Target, Mini-ribonuclease 3 from Bacillota (possibly one domain of it): MKVQQINATTLAYLGDSVYEVYIREHLINSGNYKVDKLHKAATKYVSAKAQSMIITKLRASEFLTDEEEGAYKRGRNRHTNTLPKNTSPMTYKEATGFEALIGYLYMVGQNDRLAEIINKAIEIVG

Binder, a nanobody, as it stood at the start: QVQLQESGGGLVQAGGSLRLSCKASGITLSTFLVTWYRQAPGKERELVALIAPFDPTLTVDSVKGRFTISRDNVQNTVYLEMNNLKPEDTAVYYCNADDRRLGLDYWGQGTQVTVSS

Here is the predicted structure of the unmutated complex.
Amino acid sequence: MKVQQINATTLAYLGDSVYEVYIREHLINSGNYKVDKLHKAATKYVSAKAQSMIITKLRASEFLTDEEEGAYKRGRNRHTNTLPKNTSPMTYKEATGFEALIGYLYMVGQNDRLAEIINKAIEIVG
Amino acid sequence: QVQLQESGGGLVQAGGSLRLSCKASGITLSTFLVTWYRQAPGKERELVALIAPFDPTLTVDSVKGRFTISRDNVQNTVYLEMNNLKPEDTAVYYCNADDRRLGLDYWGQGTQVTVSS
């Protein structure tokens, strides 16, 4: 199955997992975490609000290629019947788009570019 | 009622192998990020390996190549395969399942691994 044929919701679920693993690796390697607080420390980077801010800044700085912009838009524009109660519709859509972008890059095997985007995301969060 | 039960620990000679299991009830582990931690006497608890939904994994450098984390969704169980065990691997091993989106964080009681020289 070609990656463009994988539905955007599936790519976003995969991207959510991949991004979280990268972030937890970053936290472990930085030495700036307590074991029982690792998931809380990760929230700074992986929350819907953080992901929305990250993708907004990446797009504003024209950091994404046309291919990557397309992957983001397909995830962002995915119709859904439910929205999280504590997240605005736009924030949720932007976060889903970011996760779909991450899932896309992982699935096509662009691991160097994936790492570059995630490192930029970490830099944006600070 | 959610429970995580670790098993498979014990006494083993250096160079030996053990497989730890973390079996869940009350939750479906396939949607959780599952982490093995360990704590040696007098030391802080440290992460050993984790597995996320759709099976991306991370294993720390000190056990890379010797330990493998895996998941069996049918058995609702996560495993830690430990090969070429060393005395410094002696610790209580804990299973953690977290789902950050739901704010859920569950811990097992731990299983003792003792590696004799």

Nanobody residues are numbered sequentially along the chain shown, not by an antibody scheme. The complexes and the outcomes described here all come from computation; nothing was measured, and whether any of these designs binds is unknown.

The site was a largely helical surface of mixed character. Acidic residues D16, E20 and E25 lay among the basic R24, the aromatic Y13 and the greasy L14, V21, I28, V35 and V46. In the starting model, the nanobody met it with all three of its variable loops (CDRs) and part of its framework. From CDR1, L33 packed against target E20 and R24. From CDR2, L50 lay against V21 and R24, F54 against Y13 and L14, P56 against S17, and L58 against E25, while the backbone of P53 hydrogen-bonded to S17. CDR3 brought charge: D98 paired with target R24, R100 with D16 and E20, and R101 with D16. Framework residues Y37 and L47 covered V35 and I28.

Each step below made one or more mutations in the best design so far, called the parent sequence.

Step 1 tested A52D + P56T + R100H. The combination was predicted to be strongly harmful, and the parent sequence stayed as it was. In the parent, A52 in CDR2 lightly brushed target S17 and V21, P56 packed against S17, and R100 in CDR3 held D16 and E20 by salt bridges while also touching V46. The variant gave no trustworthy model of the complex, so its new contacts cannot be read. Placing an acid at 52 and giving up arginine's full charge at 100 both seem poorly suited to an acidic patch, but the three mutations were not separated.

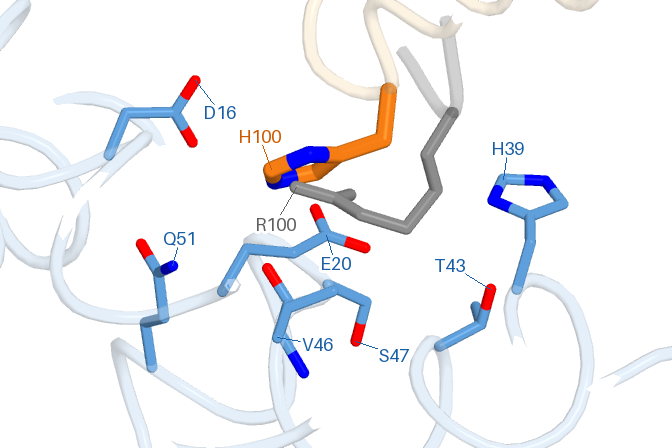
Close-up of R100H near target residues D16, E20, H39, T43, V46, S47 and Q51, with the old side chain in gray, the new one in orange and the target in blue. Only one of the repeated predictions is pictured each time, with dashes for its possible hydrogen bonds; the text counts only contacts that most of the models share.

Step 2 tested L33I + F54P + D99R. Predicted binding was stronger, and this triple mutant became the parent sequence. I33 kept the contacts of L33 with target E20 and R24. In CDR2, F54 had packed on Y13 and L14; P54 packed on L14 and Y106 instead. In CDR3, D99 had made no steady contact, whereas R99 came lightly against Y13. Nearby, the T31 backbone gained a hydrogen bond to Y13, and P53 packed on Y13 and S17. Swapping an acid for a base probably suited the acidic surroundings, though no variant shows which mutation mattered most.

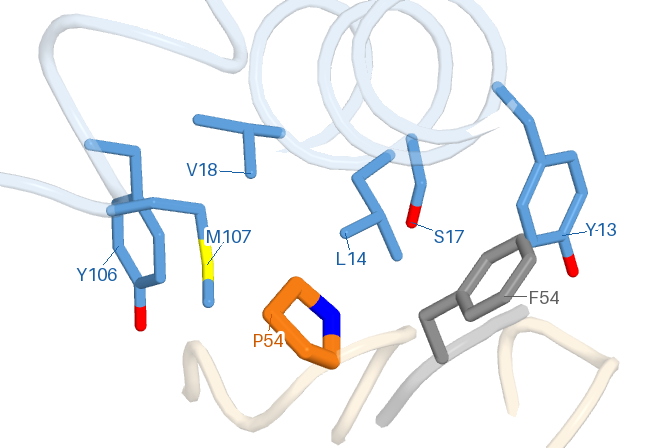
Close-up of F54P near target residues Y13, L14, S17, V18, Y106 and M107.

Step 3 tested I33N. This single mutation was predicted to be severely harmful, and the parent sequence was kept. I33, in CDR1, had packed its greasy side chain against target E20 and R24. With N33 the complex could not be modelled with confidence. Asparagine is polar and offers less nonpolar surface, which may be why it served poorly here.

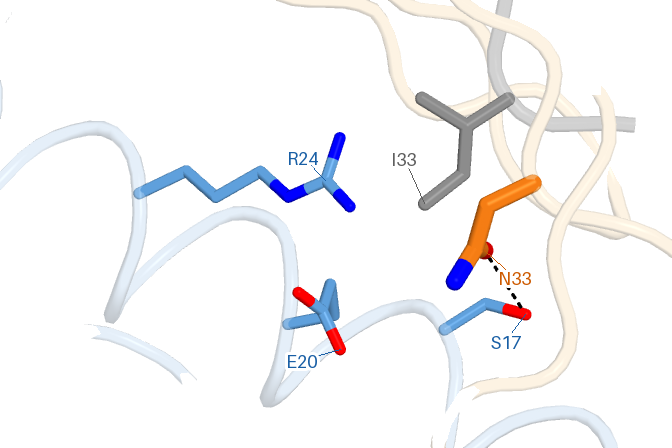
Close-up of I33N near target residues S17, E20 and R24.

Step 4 tested L50E + P54E + R100S. The variant ranked far lower, leaving the parent sequence unchanged. L50 had packed on target V21, P54 on L14 and Y106, and R100 on E20, H39 and V46, with a salt bridge to E20. The model of the variant was too uncertain to show what replaced them. Two greasy contacts became acids and a basic one became neutral, a likely mismatch with this surface, but the share of each is unknown.

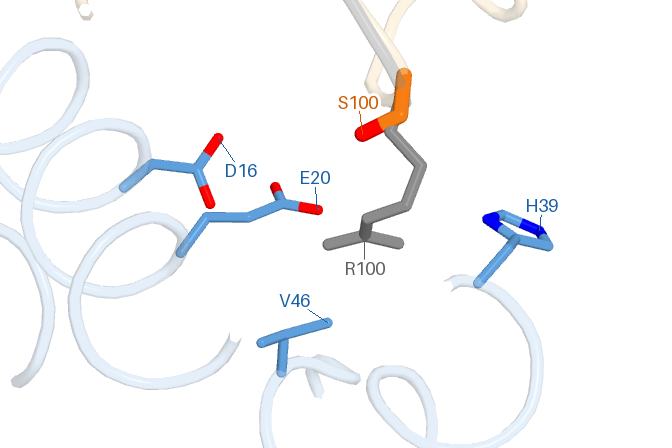
Close-up of R100S, laid onto the earlier design's pose, near target residues D16, E20, H39 and V46.

Step 5 tested P56F + D98R + R101L. Predicted affinity fell steeply, and the parent sequence stood. P56 had packed on target Y106, and D98 had formed a salt bridge with R24. R101 had paired with D16 and E99 and hydrogen-bonded to the backbone of V46. No reliable arrangement emerged for the variant. D98R would set like charges facing each other at R24, and R101L would remove a positive charge near two acids; either could have contributed.

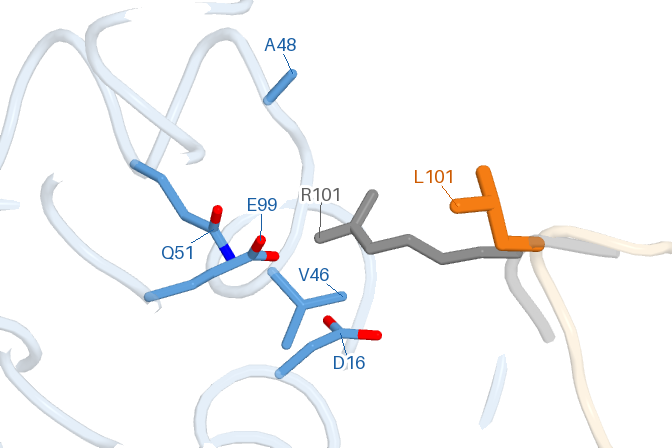
Close-up of R101L, laid onto the earlier design's pose, near target residues D16, V46, A48, Q51 and E99.

Step 6 tested R101V. It was predicted to bind worse, so the parent sequence was retained. The salt bridges from R101 to target D16 and E99 disappeared, as did its hydrogen bond to the V46 backbone, and V101 only grazed D16. R100 picked up a salt bridge with D16, but D98 moved close to the like-charged E20 and the P53 backbone lost its bond to S17. The simplest inference is that a short, uncharged side chain could not replace arginine between two acids.

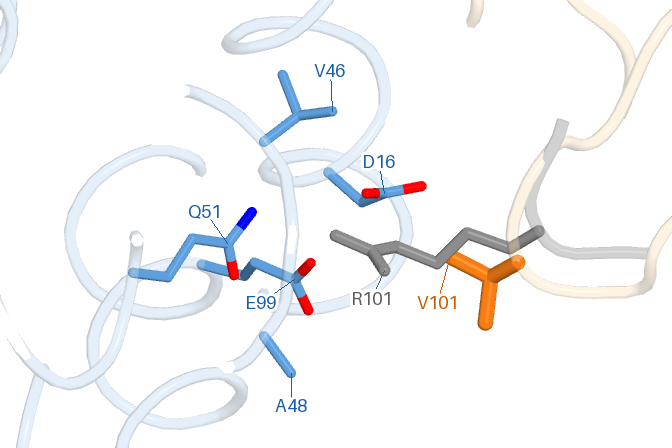
Close-up of R101V near target residues D16, V46, A48, Q51 and E99.

Step 7 tested R100P. The result ranked lower than the parent sequence, which was carried forward again. R100 had packed on target E20, H39 and V46 and paired with E20; P100 made only slight contact with E20 and R24. The P53 backbone bond to S17 and the packing of R101 on D16 were lost as well. Losing the positive charge beside E20 probably accounts for part of the decline.

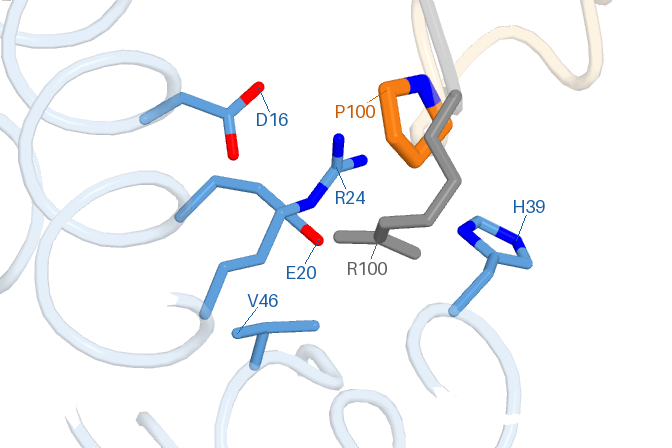
Close-up of R100P near target residues D16, E20, R24, H39 and V46.

Step 8 tested A52V. Small as it looks, the mutation was predicted to be greatly harmful, and the parent sequence remained. A52 had made only light contact with target S17 and V21, and V52 yielded no model worth trusting. Valine is bulkier than alanine, so crowding is a possible cause, but the sparse contacts do not establish it.

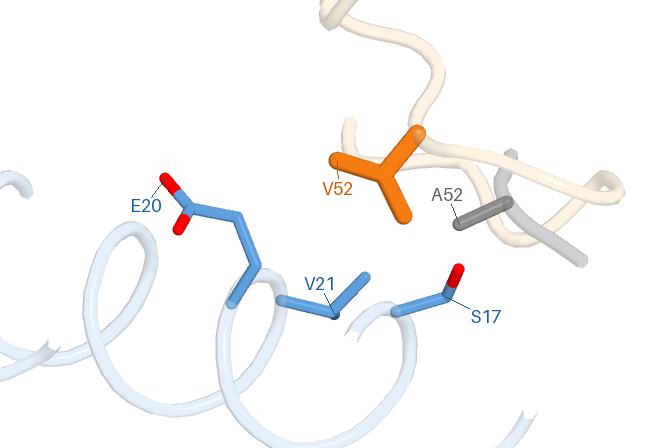
Close-up of A52V near target residues S17, E20 and V21.

Step 9 tested R101F. Predicted binding was much weaker, and the parent sequence was unchanged. As in step 6, the mutation removed the arginine that bridged target D16 and E99 and bonded to the V46 backbone. This time the placement of the whole complex became unsure. Phenylalanine is large but uncharged, so its size apparently did not make up for the missing charge.

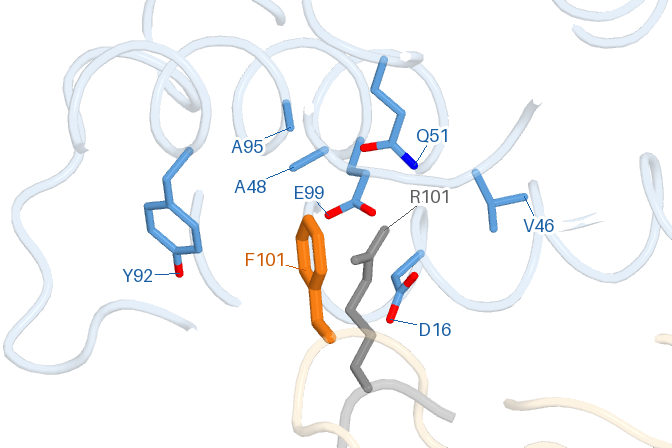
Close-up of R101F near target residues D16, V46, A48, Q51, Y92, A95 and E99.

Step 10 tested T31L. The mutation was predicted to be helpful, and its product became the new parent sequence. T31, in CDR1, had reached target Y13 through a backbone hydrogen bond. L31 kept that bond and added side-chain packing on Y13. R99 now hydrogen-bonded to Y13, both to its side chain and to its backbone, and the R45 backbone bonded to that of V35. In exchange, P53 left Y13 and R101 lost its salt bridge with D16. Leucine's larger nonpolar side chain likely suited the aromatic Y13 better than threonine's.

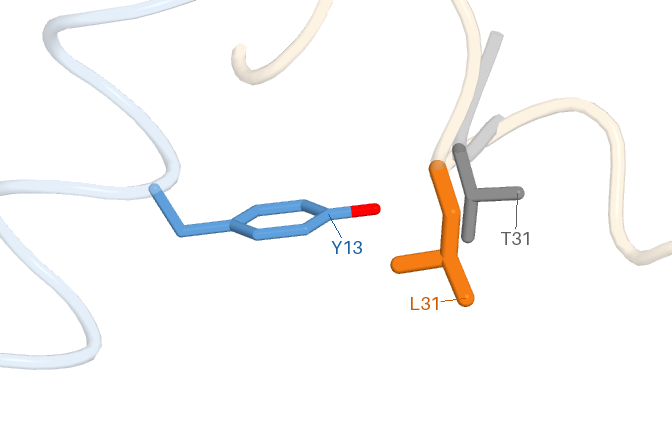
Close-up of T31L near target residue Y13.

Step 11 tested T35D. It ranked far lower, and the parent sequence held. T35, in CDR1, had scarcely met target R24, while D35 formed a salt bridge with it. Against that gain, D98 came near the like-charged E20, the P53 backbone let go of S17, and R99 lost its bond to the Y13 backbone. These losses may have outweighed the new pair, but the contacts do not fully explain so large a drop.

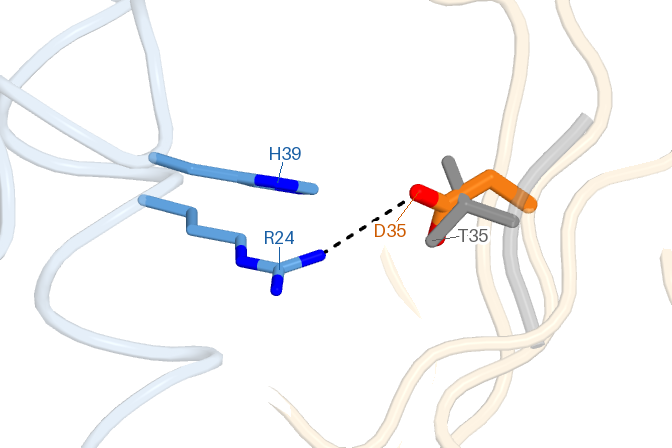
Close-up of T35D near target residues R24 and H39.

Step 12 tested L31F + L58V + D98H. Together they were predicted to be highly harmful, and the parent sequence was kept. F31 preserved both contacts of L31 with target Y13. V58 packed only on E25, where L58 had also covered R24 and I28. H98 turned to E20, giving up D98's salt bridge with R24. The P53 bond to S17 and the packing of D55 on Y106 were lost too. The smaller side chain at 58 and the missing acid at 98 are the likelier weak points, though they were not tested apart.

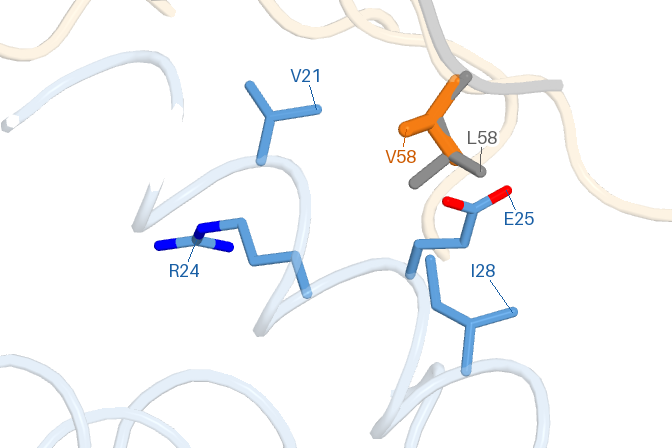
Close-up of L58V near target residues V21, R24, E25 and I28.

Step 13 tested I33Q. Predicted affinity fell sharply, and the parent sequence carried on. I33 now packed on target S17, E20 and R24; with Q33 the modelled complex lost its definition. Glutamine is longer than the asparagine of step 3 but just as polar, which suggests that this position calls for a nonpolar side chain.

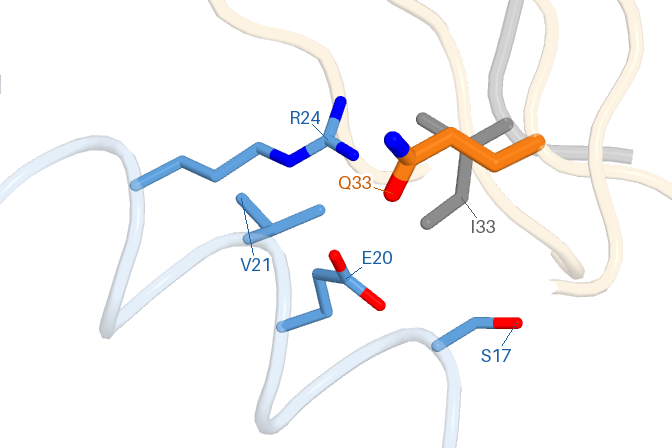
Close-up of I33Q near target residues S17, E20, V21 and R24.

Step 14 tested P56L + D98N + R100Q. The trio was predicted to bind far worse, so the parent sequence did not change. L56 actually widened its packing, from target Y106 to V18, V21 and Y106. N98 kept only a hydrogen bond to R24 in place of a salt bridge. Q100 kept a bond to T43 and packed on V46, but lost the salt bridge with E20 and the contacts with H39. D55 also let go of Y106. Losing two charged pairs probably cost more than the extra packing gained.

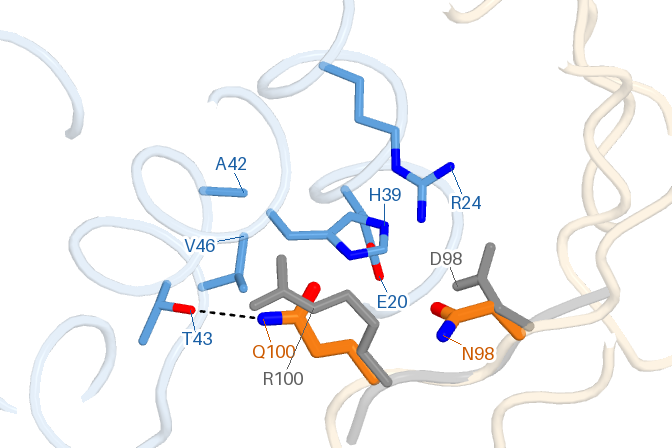
Close-up of R100Q and D98N near target residues E20, R24, H39, A42, T43 and V46.

Step 15 tested D55Y. This mutation was predicted to be very harmful, and the parent sequence was left in place. D55, in CDR2, had both hydrogen-bonded to and packed on target Y106. Y55 produced no settled model. Tyrosine is much bulkier and lacks the negative charge, and either difference may have upset the fit.

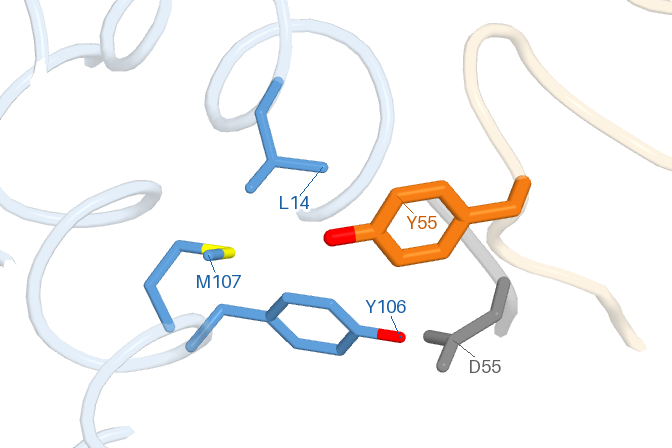
Close-up of D55Y near target residues L14, Y106 and M107.

The best design was therefore the product of step 10, which carries T31L + L33I + F54P + D99R relative to the start and is predicted to bind far better than it: QVQLQESGGGLVQAGGSLRLSCKASGITLSLFIVTWYRQAPGKERELVALIAPPDPTLTVDSVKGRFTISRDNVQNTVYLEMNNLKPEDTAVYYCNADRRRLGLDYWGQGTQVTVSS

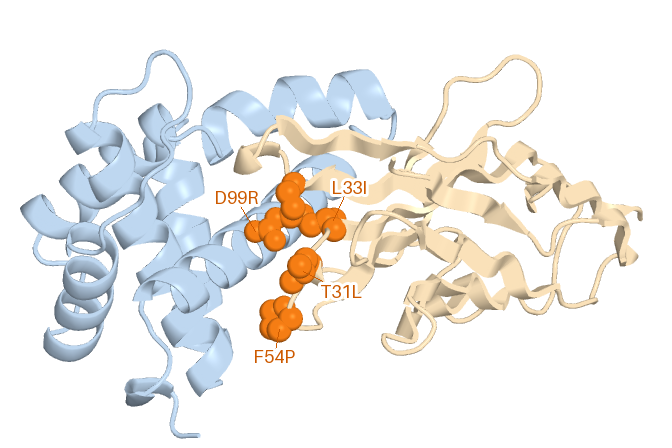
The whole final complex, with the target in pale blue, the binder in pale orange and the side chains that differ from the start as orange spheres.

For this target, the predictions favor a binder that joins greasy packing to well-placed charge. In CDR1, they favor a nonpolar side chain at 31 to meet target Y13, and leucine or isoleucine at 33, where both polar amides fared badly. In CDR3, they favor arginine at 100, near E20 and H39, and at 101, near E99 and Q51: every replacement tried at either position ranked lower, R100P, R101V and R101F on their own. Arginine at 99 made good contacts with Y13 and D16, but it arrived alongside other mutations. An acid at 98 to pair with R24 looks valuable, though its replacements were only tested in company. In CDR2, the predictions favor a small residue at 52, aspartate at 55 and, less certainly, proline at 54 and 56 and leucine at 50 and 58. What to avoid is added bulk at 52, polar side chains at 33, and the loss of positive charge facing the target's acids. A new salt bridge is no guarantee either, as T35D showed: it should not come at the expense of contacts already in place.